Researcher: The target is an MmcQ/YjbR family DNA-binding protein from Oscillospiraceae: MNEKQLLNLCLRFPDACVDYPFRDDNTPVLRHRGNRKWFGMILHLNGELCINLKCEPEKAEFWRSTYSGVTPAWHMNKLHWNTVYPNKAIPLRDLQEMIEDSYQLTQSHQKGKSV

The starting nanobody is: QVQLVESGGGLVQAGGSLRLSCAASGRTSDLLAMGWFRQAQGKEREFVATILIQLESTYYTNSVKGRFTISRDDATNTVYLQMNSLKPEDTAIYYCAASRRISLRLVGKPSDYGYWGQGTQVTVSS

Computed backbone of the complex, before any changes:
């Protein structure tokens, strides 16, 4: 899978958009239109495509123990973020779950709020 | 259109502590970084610490590592600098700064910060 294919998987969500917040590079960031929170960052580490995704700490440990292609995140808080290498034998269904979890964890809502 | 308001400066003895606050208001949702710079008399403005808001990561200049802690309250758009084990060489005007775009290769570059507070004086007596 290449960067464009990965970006398209992230952009299927209703409030998702892409941004380029870093000076002097083209690192894509996936963010919500409404609350502007980030849910992904697509980067290349040692020439390998990867994406940083937010994850609950217990589930993050599960993914890290299951796949060598899931590590504590580069550049981000390692408690709540993983670096995921989609081309290191990660099933597409699990990659899509990781993306969806990150999107949902960053949505704007208060506990007990309607709609 | 971001406004930054600092507080918490003052006079303290060496070895003491101070907590600086910086409240951000206006169009804050796209801020990438909020941090602190300082300028001692006769010196250039230097980087102290910054927090990368969405990345939830922190960066410090070497001379303050282990003594200073930067933190952020998302609900109030307020960044704090807890300064412990203060030394006379920490004496400076401390400026809050914010940015919408930075270089990850050098997060403490002053020219990347488009918004600045008025500064608060910190004086550490021996």

Modeller: Every structure here is modelled, and every effect on binding is predicted rather than measured.

Researcher: What does changing the nanobody's serine 103 to asparagine do?

Modeller: Ser103, in CDR3, only grazes target Arg23. The variant scores below the starting design, which stays the reference. Asn103 finds no lasting partner, and binder Ile102 replaces Leu32 against target Phe22, which leaves the cause unclear.

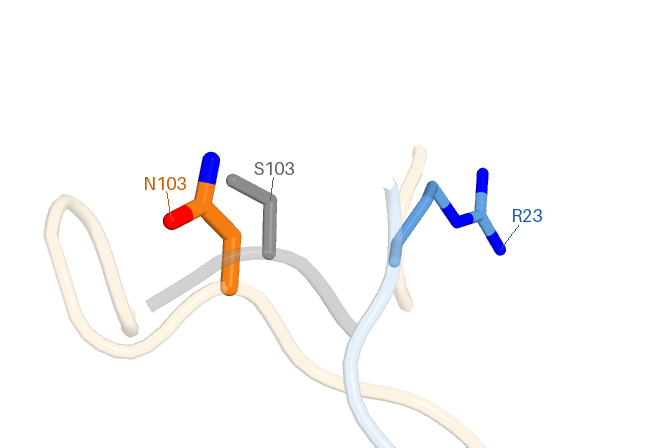
Serine 103 to asparagine near target Arg23, with the old side chain gray, the new one orange and target residues blue. Throughout, dashed lines are the polar contacts of just the one model drawn; the text goes by what most predictions agree on, which may be fewer bonds.

Researcher: What about leucine 55 to arginine with serine 103 to valine?

Modeller: Leu55, in CDR2, rests against target Trp38, His75 and Met76 and shares a backbone hydrogen bond with Asn77. Predicted binding is reduced, and the nanobody cannot be placed reliably. A charge may suit that largely nonpolar patch poorly, though Val103 could contribute.

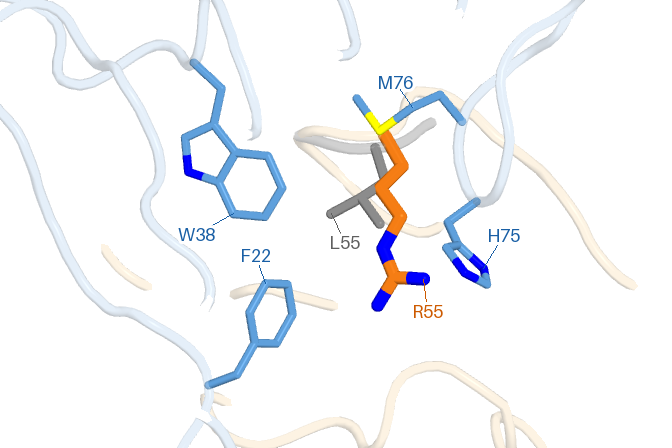
Leucine 55 to arginine, with target Phe22, Trp38, His75 and Met76.

Researcher: And aspartate 112 to asparagine?

Modeller: Asp112, in CDR3, forms a salt bridge with target Arg23. The substitution is expected to help, and this variant becomes the reference. Arg23 now hydrogen-bonds to binder Ser99 and the backbones of Asn112 and Arg101, while binder Ile102 meets target Phe22. That network may outweigh the lost bridge.

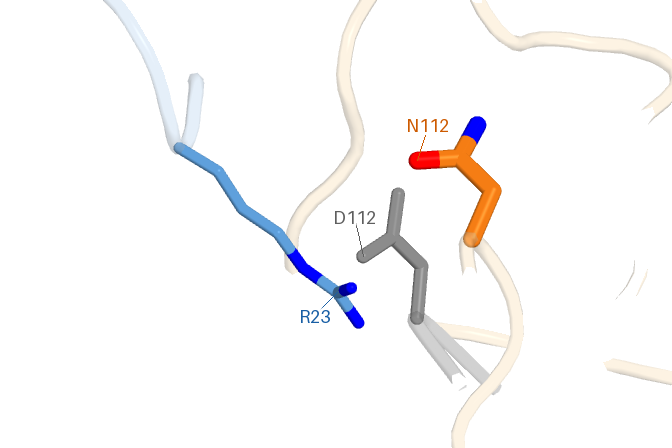
Aspartate 112 to asparagine, with target Arg23.

Researcher: How about glutamine 54 to glutamate with serine 103 to asparagine?

Modeller: Gln54, in CDR2, lies against target Trp38 and hydrogen-bonds to its backbone; Ser103 now bonds to target Asp24. The pair scores below the reference. Those contacts survive and Glu54 adds a salt bridge to target Lys37, but CDR3 loses contacts with target Phe22, Arg23 and His75, perhaps the greater cost.

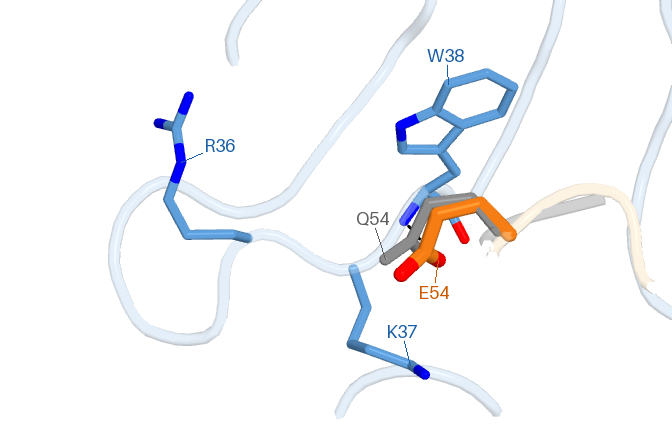
Glutamine 54 to glutamate, with target Arg36, Lys37 and Trp38.

Researcher: What follows from aspartate 30 to tryptophan and serine 99 to glutamate?

Modeller: Asp30, in CDR1, makes salt bridges with target Arg31 and Arg36, and Ser99, in CDR3, bonds to target Arg23. Together the substitutions are expected to hurt. Trp30 merely leans on Arg36 and Glu99 hardly reaches Arg23, so lost polar contacts are the likely cause.

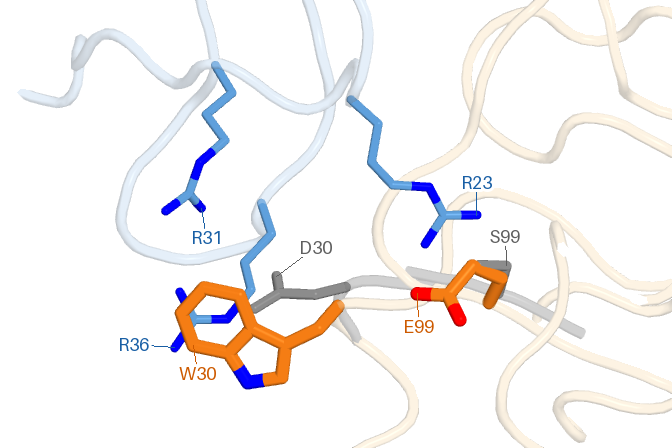
Aspartate 30 to tryptophan and serine 99 to glutamate, with target Arg23, Arg31 and Arg36.

Researcher: And arginine 105 to lysine with glycine 114 to aspartate?

Modeller: Both sit in CDR3, where Arg105 brushes target Asp24 and Gly114 has no stable contact. Predicted binding is improved, and both join the reference. Lys105 stays peripheral, while Asp114 forms a salt bridge with target Arg23, which also gains packing from binder Arg101. The bridge is the likelier cause, though neither substitution appears alone.

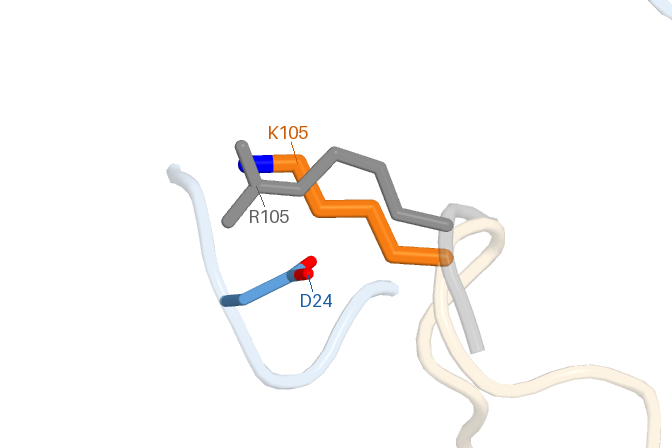
Arginine 105 to lysine, with target Asp24.

Researcher: What about serine 29 to leucine and serine 57 to threonine?

Modeller: Ser29, in CDR1, skims target Arg31 and Arg36; Ser57, in CDR2, hydrogen-bonds to the backbone of target His75. This variant scores above the reference and replaces it. Binder Leu29 and Asp30 pack against Arg36, Thr57 trades the hydrogen bond for contact with target Met76, and binder Arg101 bonds to the backbone of target Phe22. Added nonpolar contact at either site may explain the gain.

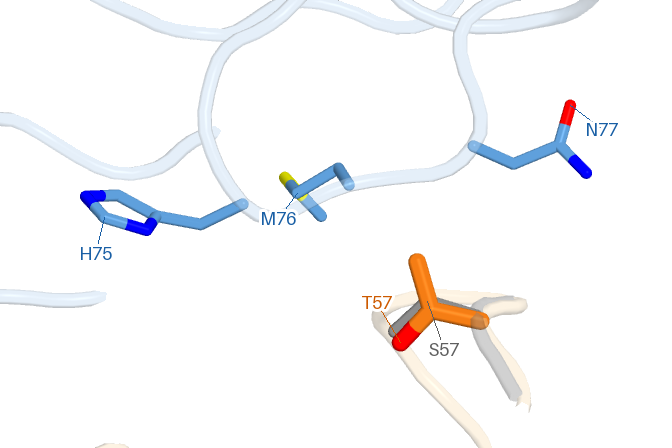
Serine 57 to threonine, with target His75, Met76 and Asn77.

Researcher: How do glutamine 54 to glutamate and serine 103 to asparagine fare on this reference?

Modeller: Gln54 and Ser103 still bond to target Trp38 and Asp24, respectively. The pair is expected to hurt here too. Glu54 keeps Trp38 and touches target Lys37 without a salt bridge, while Asn103 loses the Asp24 bond. Thinner packing on target Phe22 and His75 may add to the loss.

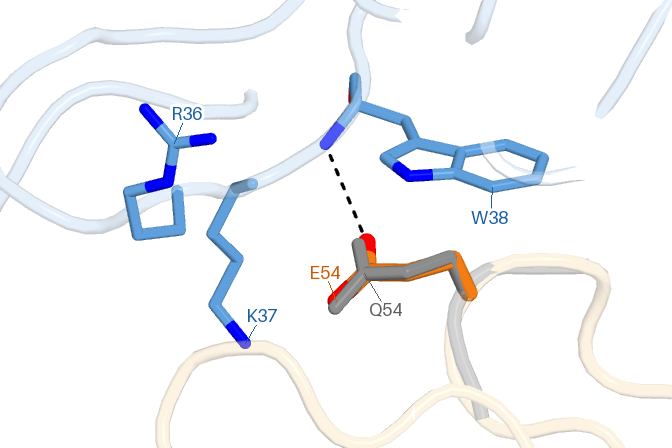
Glutamine 54 to glutamate, with target Arg36, Lys37 and Trp38.

Researcher: And leucine 55 to methionine with isoleucine 102 to leucine?

Modeller: Leu55 sits among target Trp38, His75 and Met76. Ile102, in CDR3, touches target Phe22 and pairs its backbone with those of Pro21 and Arg23. Predicted binding is reduced. Leu102 keeps those contacts, while Met55 exchanges His75 for Phe22. Side-chain shape may matter, but the contacts give no clear explanation.

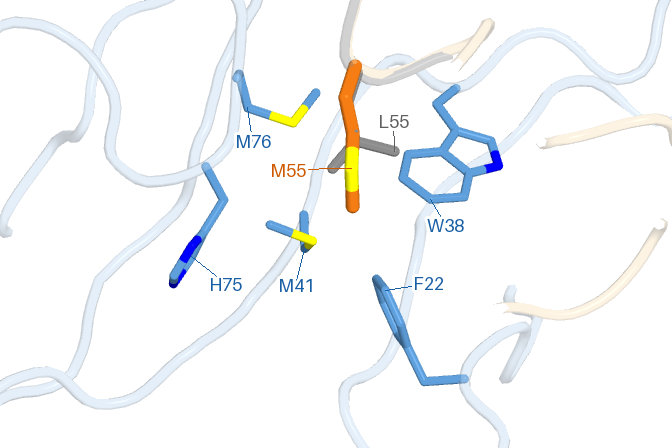
Leucine 55 to methionine, with target Phe22, Trp38, Met41, His75 and Met76.

Researcher: What if glutamine 54 to glutamate accompanies isoleucine 102 to leucine?

Modeller: Gln54 holds target Trp38, and Ile102 runs along target Pro21 to Arg23. The variant scores below the reference. Glu54 adds contact with target Lys37, but Leu102 keeps only its Arg23 backbone bond, and binder Leu104 leaves target His75. A looser CDR3 is a plausible reason.

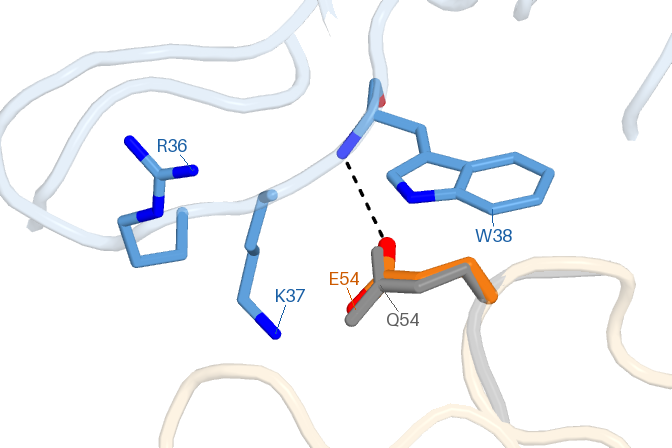
Glutamine 54 to glutamate, with target Arg36, Lys37 and Trp38.

Researcher: What does asparagine 112 to glutamate do?

Modeller: Asn112 bonds to target Arg23 through its backbone. The substitution is expected to hurt. Glu112 keeps that bond and adds a salt bridge, but binder Ile102 and Ser103 lose their bonds to target Pro21 and Asp24. Since asparagine outscores both acids, a negative charge here may draw Arg23 into an arrangement that suits the rest of CDR3 less well.

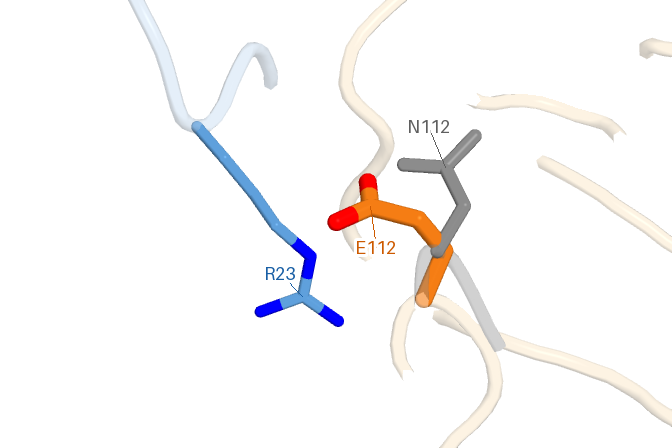
Asparagine 112 to glutamate, with target Arg23.

Researcher: How about leucine 32 to tryptophan with aspartate 114 to tyrosine?

Modeller: Leu32, in CDR1, touches target Trp38, and Asp114 pairs with target Arg23. Predicted binding is greatly reduced. Trp32 additionally reaches target Pro21 and Phe22, but Tyr114 has no lasting partner and binder Ser99 releases Arg23. The extra packing probably cannot repay the weakened Arg23 network, and the bulk may itself cost something.

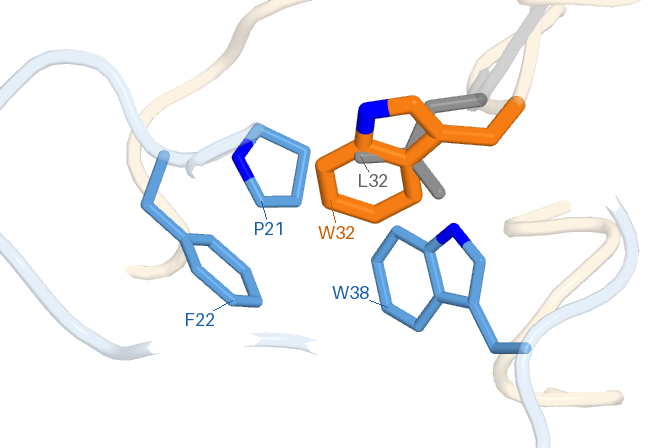
Leucine 32 to tryptophan, with target Pro21, Phe22 and Trp38.

Researcher: And glutamine 54 to tyrosine with threonine 57 to tryptophan?

Modeller: Gln54 bonds to the backbone of target Trp38, and Thr57 rests on target Met76. This variant scores far below the reference. Tyr54 touches target Lys37 and Trp38 without that bond, and Trp57 engages target His75. Binder Leu55 and Glu56 lose their bonds to target Asn77, and Glu56 its salt bridge to target Lys54, suggesting that the rings displace CDR2.

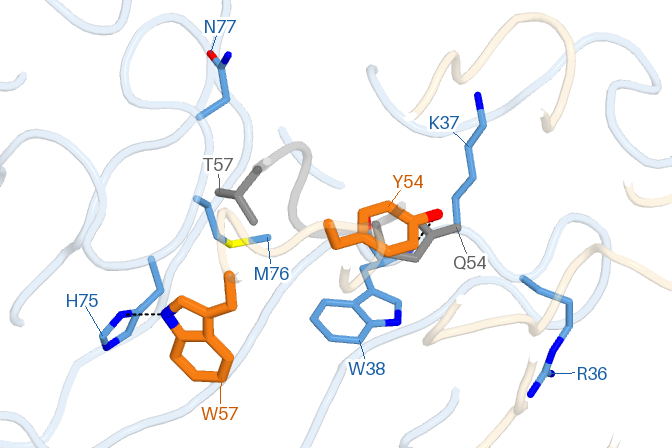
Glutamine 54 to tyrosine and threonine 57 to tryptophan, with target Lys37, Trp38, His75, Met76 and Asn77.

Researcher: What about leucine 55 to tyrosine and asparagine 112 to tyrosine?

Modeller: Leu55 occupies the patch around target Trp38 and Met76, while Asn112 bonds to target Arg23. The pair is expected to hurt badly. No dependable placement emerges, so crowding by either ring is only a guess.

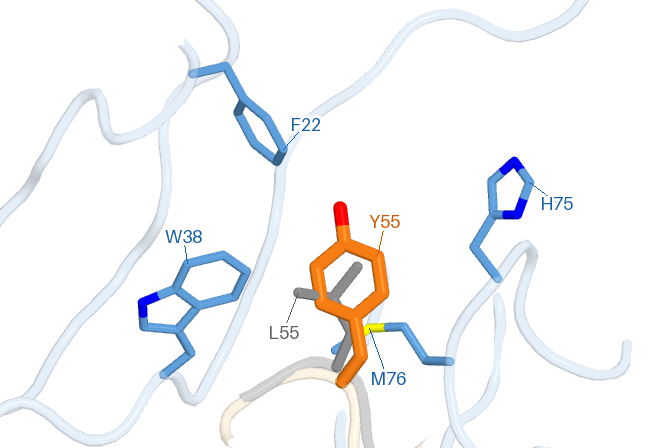
Leucine 55 to tyrosine, with target Phe22, Trp38, His75 and Met76.

Researcher: And leucine 32 to aspartate with serine 103 to tryptophan?

Modeller: Leu32 contacts target Trp38, and Ser103 bonds to target Asp24. Predicted binding is sharply reduced. Asp32 keeps Trp38 and gains a salt bridge to target Arg31, while Trp103 lies against target Arg23 and Asp24. Arg23 loses its bonds to the backbones of binder Arg101 and Asn112 and sits near Arg101's positive charge, which probably outweighs the new bridge.

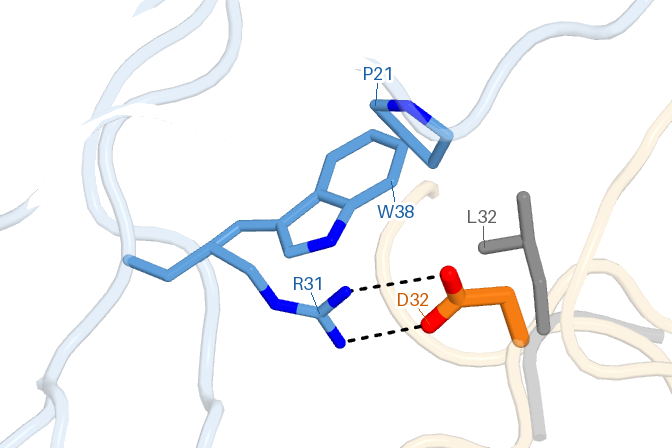
Leucine 32 to aspartate, with target Pro21, Arg31 and Trp38.

Researcher: Which design is best overall?

Modeller: The one combining serine 29 to leucine, serine 57 to threonine, arginine 105 to lysine, aspartate 112 to asparagine and glycine 114 to aspartate. It scores far above the start, and its interface is modelled with confidence.

Its sequence is: QVQLVESGGGLVQAGGSLRLSCAASGRTLDLLAMGWFRQAQGKEREFVATILIQLETTYYTNSVKGRFTISRDDATNTVYLQMNSLKPEDTAIYYCAASRRISLKLVGKPSNYDYWGQGTQVTVSS

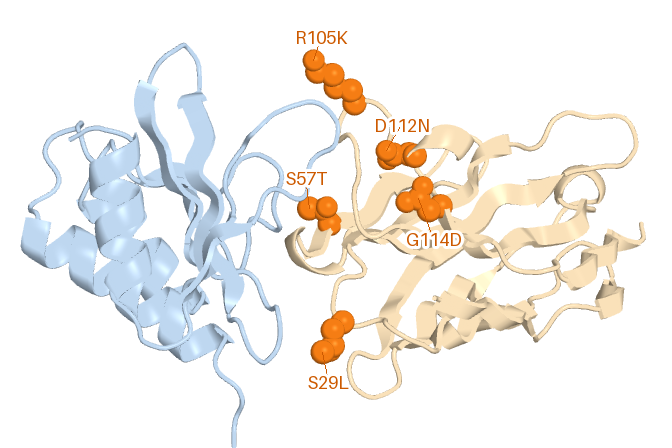
The final complex, with the target pale blue, the binder pale orange and side chains that differ from the start as orange spheres.

Researcher: What does this target want from a binder?

Modeller: The predictions favor a CDR3 that surrounds target Arg23, with serine at 99, neutral asparagine at 112, aspartate at 114 and backbone bonds from Arg101 and Ile102. Binder Ile102 and Leu104 cover target Phe22, and a small serine at 103 bonds to target Asp24.

In CDR1, they favor aspartate at 30 for target Arg31 and Arg36, flanked by leucines at 29 and 32. In CDR2, they favor glutamine at 54, leucine at 55 and threonine at 57 across target Trp38, His75 and Met76, with binder Glu56 paired to target Lys54.

They disfavor acids at 54 or 112, large aromatics at the contact positions tried, and new salt bridges that come at the expense of existing hydrogen bonds. Most substitutions come in pairs, so the preferences at 103 and 112 have the most direct support.